Biochemist: We have an 88-residue minibinder set against Bcl-2-like protein 15 from Characiphysae, a group of fishes; the chain may be a single domain of the protein. The family is best known for regulating programmed cell death.
The target sequence: MAFPCDDFRQQTFAIIDCFFLNEPDMIECDGVEDSENDEFNPAKIAAKLRELGDHYDETVIKPLVKNVQDAAADQVLGAFSNSVNSLCKMWAVERPEVVPEKEILKATVALALYMKNNCPDMSRAVRDAMFSIFNNQLGSWITQQGGWMQ
The starting binder sequence: HSEREEIERAKAEIEATYRQALAIAEEMGDPELIRAIRRLYRIMMRIIAAAEEQGDEEETLSLAQNFLQFMRALLELLQEELERQRNQ

This is the structural model for those sequences.
């Protein structure tokens, strides 16, 4: 029933590329998906994701980021995932009615945004970690919502 | 069970690290930071207690170890900030 995983992966890649751009109208974001209409706009979706993650408590975020920074190169994905999980659990205590996948999405974006702005030399590793979480943990949920457009 | 002993050890280390972080925040004279550290500690211990109530010792140990790592990172960051203030 659901559309093939390749389209979701391509859309997710495009969105993450736009998320990490310093200039939101960079050309490479506009041509990644085979969509011929304006409804799939990875730069617009990336901007919404950045808004979602722009509010965080630095007392919570900074130690989580430090744990990712201190990880060995082959352990960065695991460290990022652990920090996302910890952030989700701490947020969920104060907002128990929020859907778990929405908390994972918010935590992932918050950590990635902070690291984009403060740890730019780790951007490649963070992009890979974001992609892994979006594709492997959130993919089914996002597809059930009607895809990234919802 | 050996996981139960590890859980209690991790909780004790979280508390010890928390007390050290508080002491640094008090030396910095930052009441907002003191309140934030106390709130974080309370939240983390609530999450651990809830996991203990569910009886999943493996998940409880993993949580406690992750929170200990968090507290150690927080302590190191606070130590660096205090040193920076002293060198201003």
């Amino acid at each position: 029933m659901a559309f093939p995983c390749d389209d979701f992966r391509q859309q997710t890649f495009a969105i993450i590329d736009c998320f990490f751009l310093n200039e939101p109208d960079m050309i490479e974001c506009d041509g990644v998906e085979d969509s011929e209409n304006d409804e799939f706009n990875p730069a617009k979706i990336a901007a919404k994701l950045r808004e979602l993650g722009d509010h965080y408590d630095e007392t919570v975020i900074k130690p989580l980021v430090k744990n990712v920074q201190d990880a060995a190169a082959d352990q960065v994905l695991g460290a990022f995932s652990n920090s996302v999980n910890s952030l989700c659990k701490m947020w969920a205590v104060e907002r128990p009615e929020v859907v778990p996948e929405k908390e994972i999405l918010k935590a992932t974006v918050a950590l990635a945004l902070y690291m984009k702005n403060n740890c730019p030399d780790m951007s490649r590793a963070v992009r890979d970690a974001m992609f892994s979480i979006f594709n492997n943990q959130l993919g089914s949920w996002i597809t059930q919502q009607g895809g990234w457009m919802q | 069970h050996s996981e139960r002993e590890e859980i209690e050890r991790a909780k004790a280390e979280i508390e010890a690290t928390y007390r050290q972080a508080l002491a640094i925040a008090e030396e910095m004279g930052d009441p907002e930071l003191i309140r934030a550290i106390r709130r974080l500690y309370r939240i983390m211990m609530r999450i651990i207690a809830a996991a203990e109530e569910q009886g999943d010792e493996e998940e409880t140990l993993s949580l406690a170890q992750n929170f200990l790592q968090f507290m150690r990172a927080l302590l190191e960051l606070l130590q660096e900030e205090l040193e920076r203030q002293r060198n201003q």
How does this design sit?

Structural biologist: Its helices 2 and 3 lie against a mostly helical face of the target. In the middle, binder F70 nestles among target V60, P63, L64 and M90. Binder L40 covers target T59 and V60, while I43 and I47 rest on target M90 and V93. Binder L74 and L77 continue the nonpolar strip over target P63. Charges frame it: binder R39 pairs with target E94, E59 with target K89, and E76 with target K66, though E76 also sits near target D70, a like charge. Every structure here is computed, and every verdict on binding is a prediction drawn from a modelled interface, not a measurement.

Biochemist: Take the mutant A36V/R39M/L63F/F70W. In the starting design, binder A36 touches target T59, R39 pairs with target E94, L63 lies on target K89, and F70 fills the central patch. What happens?

Structural biologist: The combination is predicted to strongly destabilize the complex, so the starting design remains the current lead. The model no longer places the mutant reliably, so no new contacts can be assigned. One likely factor is that methionine, being uncharged, cannot replace arginine's pairing with target E94, but four edits came together and the blame can't be divided.

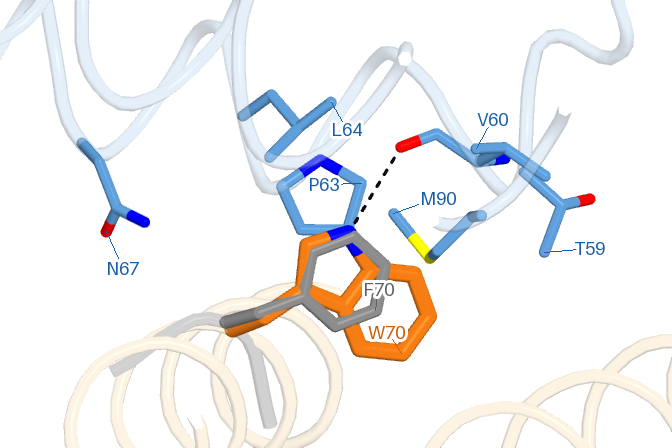
Close-up of the F70W edit with target residues T59, V60, P63, L64, N67 and M90; the old side chain is gray, the new one orange and the target's residues blue. Here and below, any dashes link polar atoms that lie close in one sampled model; the description keeps to bonds found in a majority of the models.

Biochemist: Now R39E alone. Binder R39, on helix 2, makes the salt bridge to target E94.

Structural biologist: This mutant is predicted to destabilize the complex, and the current lead is unchanged. Binder E39 keeps no lasting contact with the target. The probable reason is charge: glutamate facing target E94 puts two negatives together where there had been an attraction.

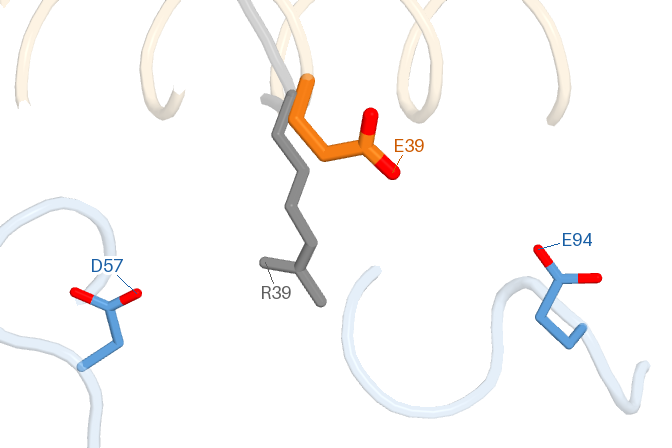
Close-up of the R39E edit with target residues D57 and E94.

Biochemist: What about N66H? Binder N66, on helix 3, only grazes target N82 and S86.

Structural biologist: The prediction is again a destabilized complex, and the lead stays put. Yet binder H66 gains a hydrogen bond to target N82 and rests against it. Elsewhere, binder F70 loses its contact with target M90. Perhaps the new polar contact doesn't repay that nonpolar loss.

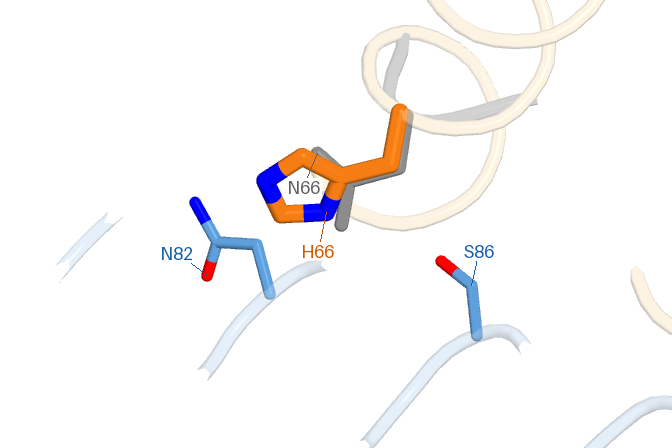
Close-up of the N66H edit with target residues N82 and S86.

Biochemist: Next, A36K/R39L/F70A/E76Q. Binder A36 touches target T59, R39 pairs with target E94, F70 holds the central patch, and E76 pairs with target K66 while sitting near target D70.

Structural biologist: This one is predicted to strongly destabilize the complex, and it isn't carried forward. The modelled placement is too uncertain to read contacts from. The set removes a large aromatic side chain and neutralizes both partners of target E94 and K66, which plausibly hurts, but nothing here separates the four edits.

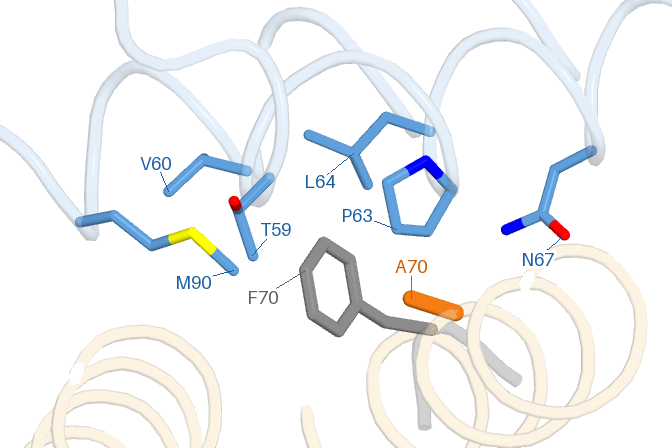
Close-up of the F70A edit with target residues T59, V60, P63, L64, N67 and M90.

Biochemist: L77D is a single edit. Binder L77, on helix 3, lies over target K62, P63 and K66. With two lysines there, could an acid serve?

Structural biologist: The mutant is predicted to strongly destabilize the complex, so the current lead holds. Its pose is unreliable, and no contacts can be credited to binder D77. The likely problem is the loss of leucine's nonpolar bulk, which nearby opposite charge does not appear to make up for.

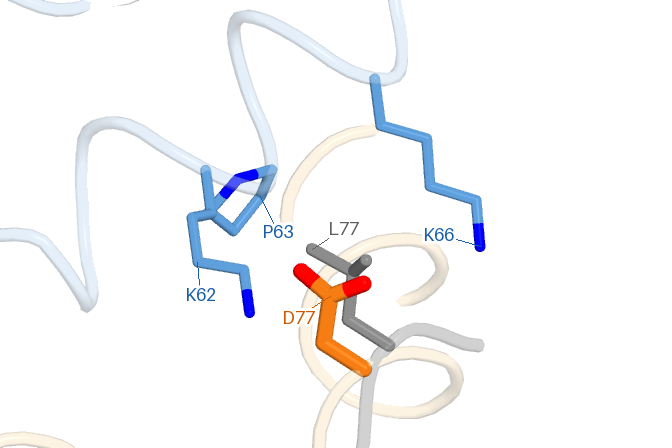
Close-up of the L77D edit with target residues K62, P63 and K66.

Biochemist: And L74V? Binder L74 sits one helical turn before L77 and rests on target P63.

Structural biologist: Trimming it is predicted to destabilize the complex, and the lead is kept. Binder V74 still rests on target P63, so the contacts themselves don't explain the drop. Valine is smaller than leucine, and it may simply fill the space less well.

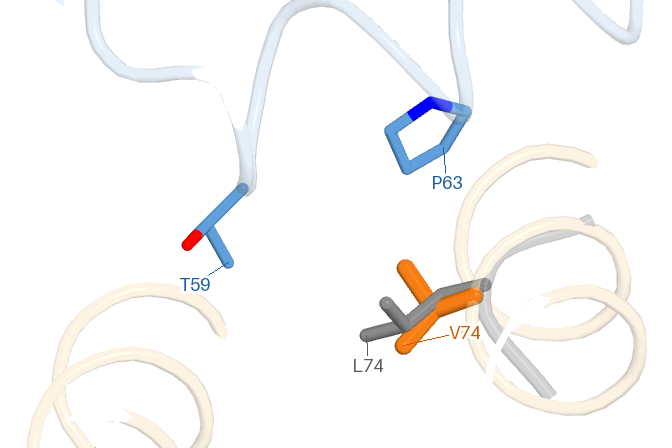
Close-up of the L74V edit with target residues T59 and P63.

Biochemist: Consider Q69N, then. Binder Q69, on helix 3, lies against target N67.

Structural biologist: It is predicted to be roughly neutral, which is no reason to replace the lead. The shorter binder N69 only brushes target N67. The old contact presumably contributed little, since weakening it costs almost nothing in the prediction.

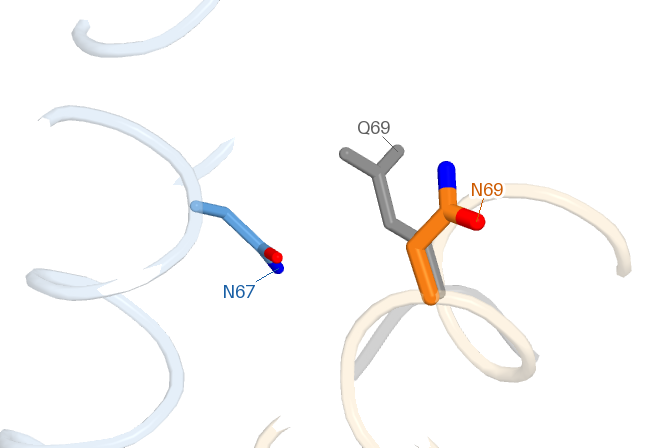
Close-up of the Q69N edit with target residue N67.

Biochemist: F67Y adds a hydroxyl to an aromatic ring. Binder F67 makes only slight contact with target M90.

Structural biologist: Predicted stability hardly moves, and the lead stays as it was. Binder Y67 now makes slight contact with target S86 and K89 instead, and binder E76 is no longer close to target D70. With so little contact before or after, this position probably has little influence.

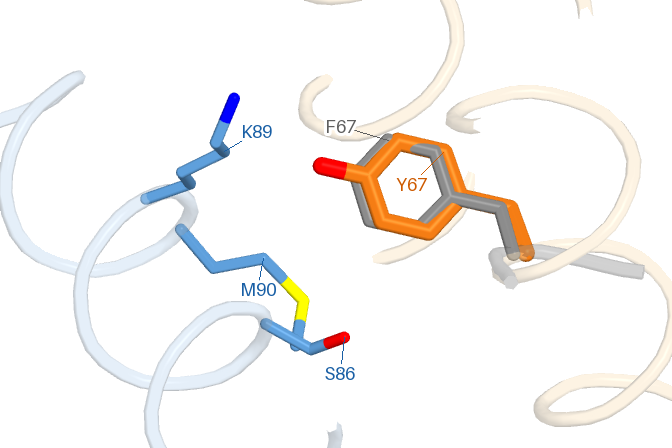
Close-up of the F67Y edit with target residues S86, K89 and M90.

Biochemist: Here is a four-part mutant: I43M/F67I/F70M/L77V. Binder I43 rests on target M90 and V93, F67 barely meets target M90, F70 fills the central patch, and L77 covers target K62, P63 and K66.

Structural biologist: Together they are predicted to strongly destabilize the complex, leaving the current lead in place. The model gives no dependable position for the new side chains. All four replacements are nonpolar, so lost greasiness isn't the obvious cause. Altered size and shape across the strip may be, but the edits can't be told apart.

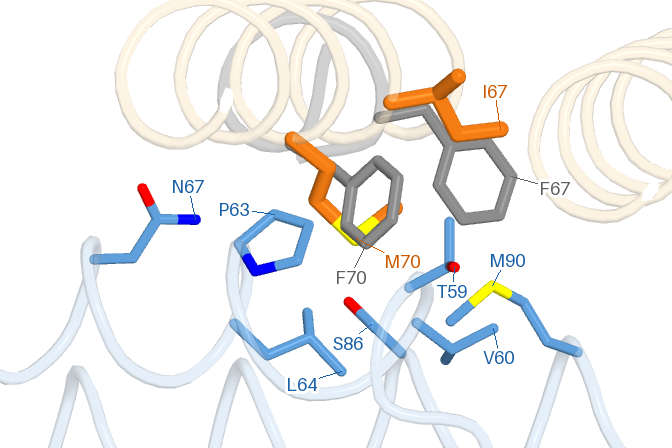
Close-up of the F70M and F67I edits with target residues T59, V60, P63, L64, N67, S86 and M90.

Biochemist: Back to binder position 39 with R39N. The arginine's partner is target E94, and asparagine is polar but neutral.

Structural biologist: The mutant is predicted to destabilize the complex, so arginine stays in the lead. Binder N39 just skims target E94. Like R39E, it loses the salt bridge, which suggests that a positive charge, rather than mere polarity, is what suits this spot.

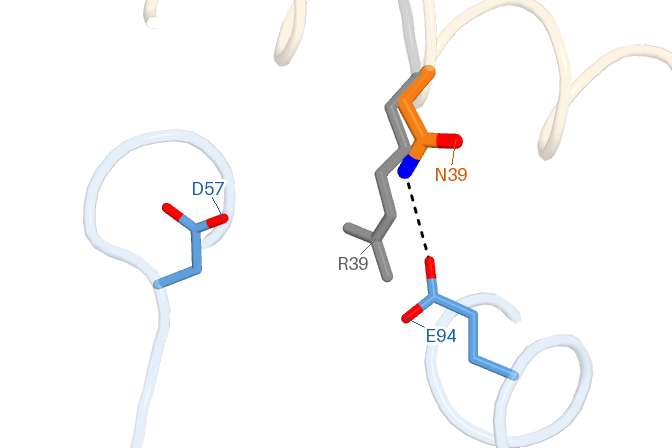
Close-up of the R39N edit with target residues D57 and E94.

Biochemist: A73S is a small change. Binder A73, on helix 3, sits against target P63 and K66.

Structural biologist: The complex is predicted to be about as stable as before, and the lead does not change. Binder S73 keeps both contacts and adds a hydrogen bond to target N67. That bond seems to bring little net gain, perhaps because polar groups give up water to form it.

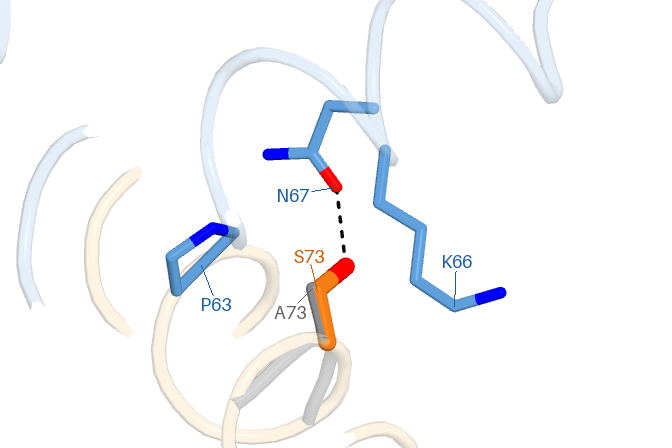
Close-up of the A73S edit with target residues P63, K66 and N67.

Biochemist: Now L33N, a leucine swapped for a polar residue. Binder L33, on helix 2, just reaches target T59.

Structural biologist: The edit is predicted to be close to neutral, and the current lead is retained. Binder N33 meets target T59 as lightly as the leucine did. Since the leucine had so little contact to lose, its nonpolar character probably matters little to the interface.

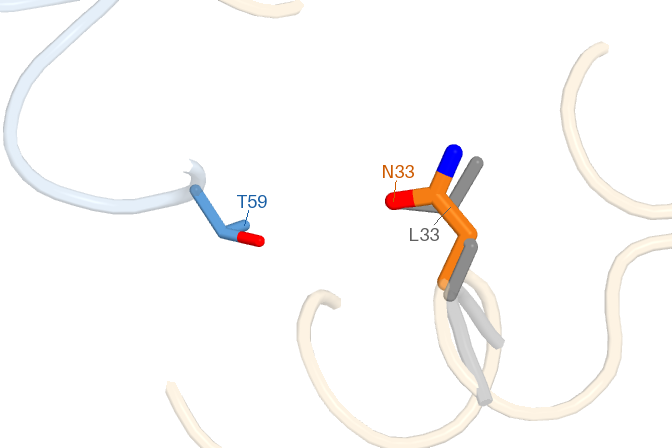
Close-up of the L33N edit with target residue T59.

Biochemist: Try I43F/F70Y/L74E/E76A. In the lead, binder I43 rests on target M90 and V93, F70 on the central patch, L74 on target P63, and E76 pairs with target K66 near target D70.

Structural biologist: This combination is predicted to strongly destabilize the complex, and it is set aside. No trustworthy contacts remain to compare. A charged glutamate in place of binder L74, which faces a proline, is one plausible contributor. The loss of E76's charge is another, and the mutant can't rank them.

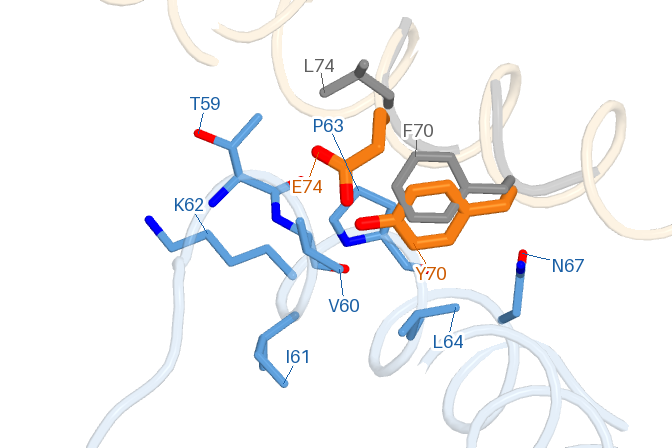
The F70Y and L74E edits, with the variant laid onto the earlier design's pose, beside target residues T59, V60, I61, K62, P63, L64 and N67.

Biochemist: I47E puts an acid near a lysine. Binder I47, on helix 2, rests on target K89, M90 and V93.

Structural biologist: It is predicted to destabilize the complex, and isoleucine remains in the lead. Binder E47 only grazes target K89 and no longer meets target M90 or V93. Opposite charge alone probably can't replace nonpolar contact with those two residues.

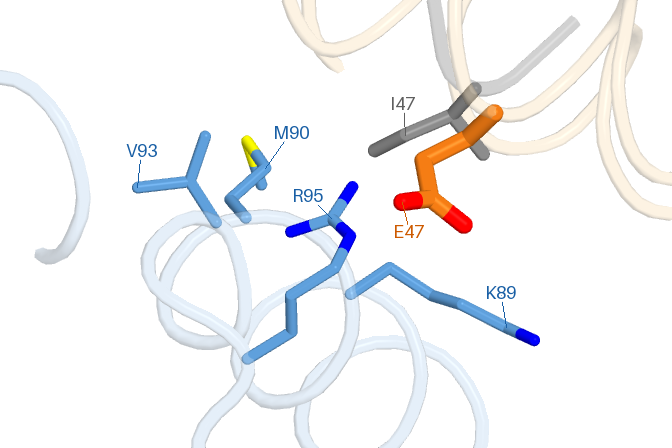
Close-up of the I47E edit with target residues K89, M90, V93 and R95.

Biochemist: Next comes A36K/F67L/A73S/L74F. Binder A36 touches target T59, F67 grazes target M90, A73 sits on target P63 and K66, and L74 rests on target P63.

Structural biologist: The group is predicted to be about neutral, so the starting design is still the current lead. Binder K36 forms a salt bridge with target D57 and a hydrogen bond to target T59. S73 again bonds to target N67, and F74 spreads over target T59 and P63. L67 touches target M90 as slightly as before. Gains and losses may be cancelling, but the contacts don't show where.

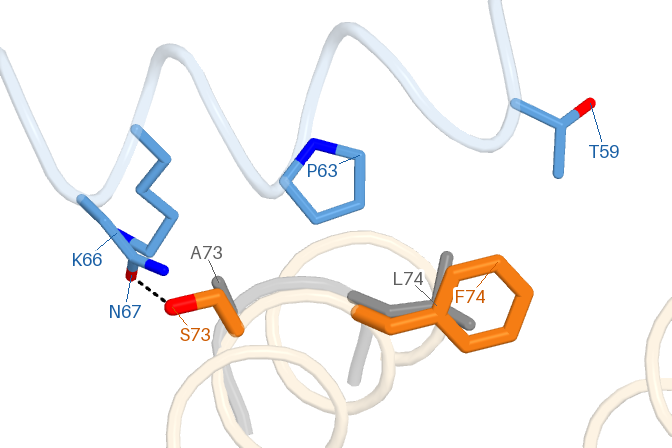
Close-up of the A73S and L74F edits with target residues T59, P63, K66 and N67.

Biochemist: L40I only moves a branch in the side chain. Binder L40, on helix 2, covers target T59 and V60.

Structural biologist: That edit is predicted to stabilize the complex, and the mutant becomes the current lead. Binder I40 touches the same two target residues, so the contacts don't account for the gain. The two side chains are equal in size but differ in shape, and isoleucine may simply fit better here.

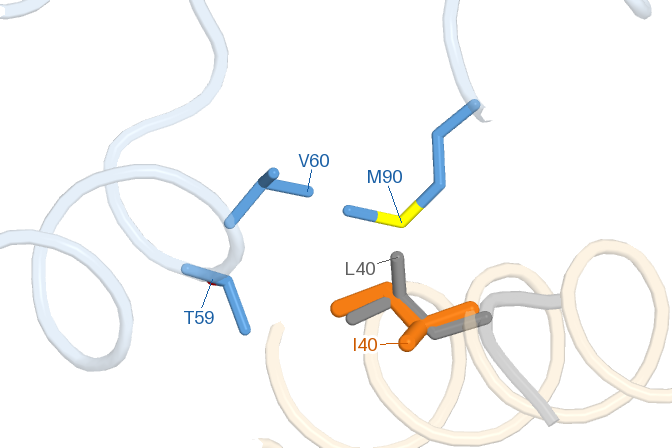
Close-up of the L40I edit with target residues T59, V60 and M90.

Biochemist: With I40 in the lead, what does A73S do? Binder A73 still sits against target P63 and K66.

Structural biologist: Predicted stability is again about the same, so the L40I design stays in front. Binder S73 keeps both contacts and makes the hydrogen bond to target N67, just as it did in the starting design. The extra bond still appears to be worth little by itself.

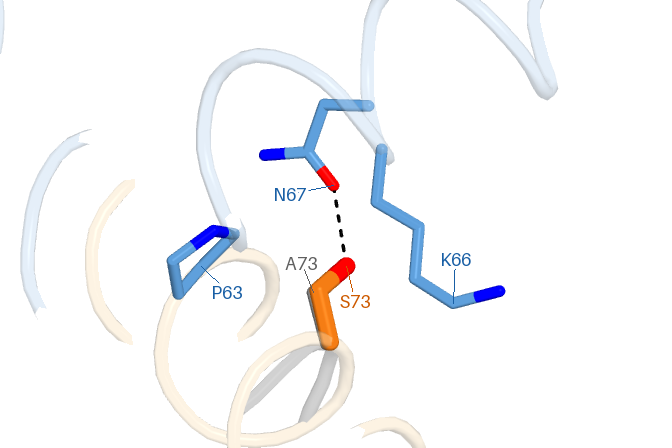
Close-up of the A73S edit, made in the L40I design, with target residues P63, K66 and N67.

Biochemist: Now A36K/L63D/F67L/A73S on that same lead. Binder A36 touches target T59, L63 lies on target K89, F67 has no lasting contact, and A73 sits on target P63 and K66.

Structural biologist: This mutant is predicted to stabilize the complex, and all four edits are carried into the new current lead. Binder K36 pairs with target D57, and D63 pairs with target K89, which binder E59 also engages. S73 and Q69 both hydrogen-bond to target N67, while L67 just reaches target M90. The added opposite-charge pairs are the likeliest source of the gain, since A73S alone was neutral on this background. Still, neither A36K nor L63D has been isolated.

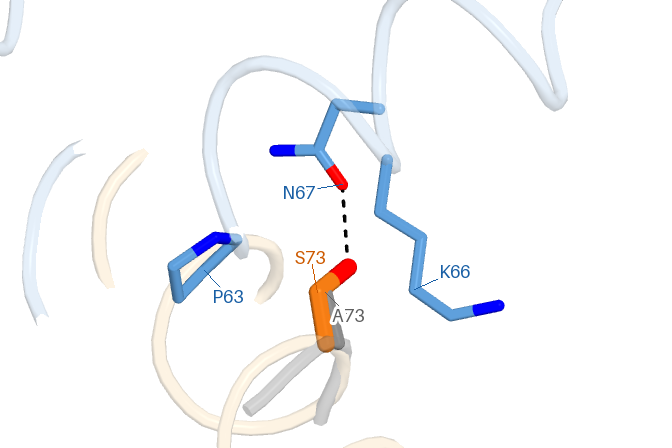
Close-up of the A73S edit, made as part of the four-edit mutant, with target residues P63, K66 and N67.

Biochemist: And F70M on this new lead? Binder F70 fills the patch formed by target V60, P63, L64 and M90.

Structural biologist: The swap is predicted to be nearly neutral, so phenylalanine stays. Binder M70 touches the same four target residues. I40 gains contact with target M90 and N66 with target N82, while Q69 loses its hydrogen bond to target N67. Methionine is also large and nonpolar, which probably explains why it is tolerated.

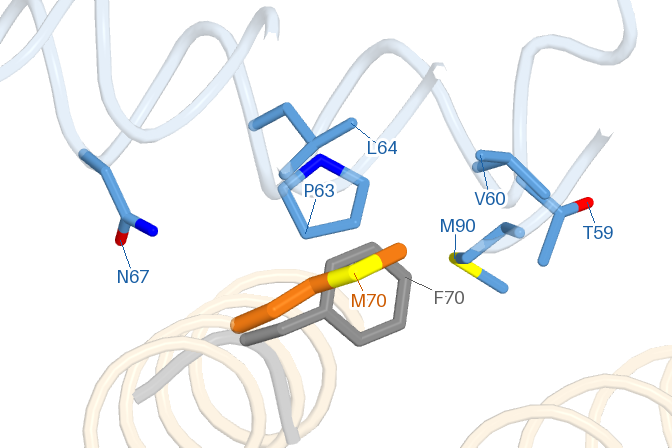
Close-up of the F70M edit with target residues T59, V60, P63, L64, N67 and M90.

Biochemist: Which design stands as the overall best, and how does it differ from the start?

Structural biologist: It is the lead that F70M did not displace. It carries A36K/L40I/L63D/F67L/A73S and is predicted to be more stable in complex than the starting design.
The final binder sequence: HSEREEIERAKAEIEATYRQALAIAEEMGDPELIRKIRRIYRIMMRIIAAAEEQGDEEETLSDAQNLLQFMRSLLELLQEELERQRNQ

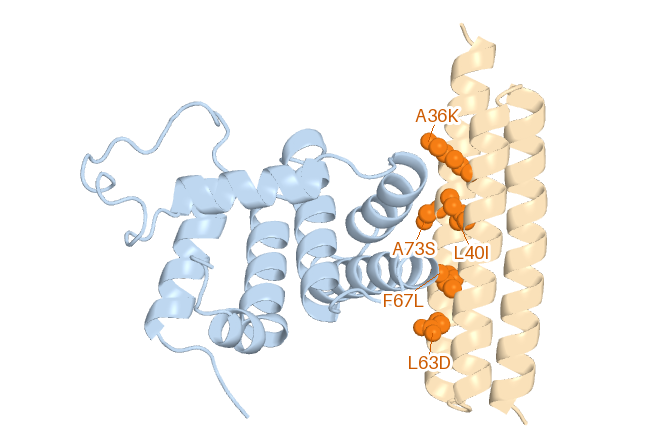
The whole final complex, with the target in pale blue, the binder in pale orange, and the side chains that differ from the start as orange spheres.

Biochemist: So what does this target want from a binder?

Structural biologist: The predictions favor a nonpolar strip with charges matched around it. At binder position 70, facing target V60, P63, L64 and M90, they favor a large nonpolar side chain: phenylalanine and methionine score alike. Alanine, tyrosine and tryptophan appeared there only in failing groups, so their own effects are unknown. Position 77 needs nonpolar bulk over target P63, even with lysines close by, and aspartate is strongly disfavored. Position 74 favors leucine over valine; phenylalanine was tolerated within a neutral group. Position 47 should stay nonpolar against target M90 and V93, and position 40 prefers isoleucine to leucine.

Biochemist: And the charges?

Structural biologist: Position 39 wants arginine opposite target E94, as both glutamate and asparagine are predicted to weaken binding there. Lysine at 36, facing target D57, and aspartate at 63, facing target K89, look promising, but they earned their place only as part of a group. Glutamate at 76 matches target K66, though it was only ever changed in failing combinations, so its importance is unproven.

Biochemist: Where is there freedom, and what should a designer avoid?

Structural biologist: Positions 33, 67, 69 and 73 tolerate the single changes tried, so they offer room to adjust other properties. Position 66 is less forgiving: histidine gained a hydrogen bond there and was still predicted to be worse. Avoid placing an acid against target E94, and avoid trading nonpolar contact for charge in the middle of the strip. An extra hydrogen bond is not a gain in itself. The predictions reward opposite charges at the rim only while the greasy center stays intact.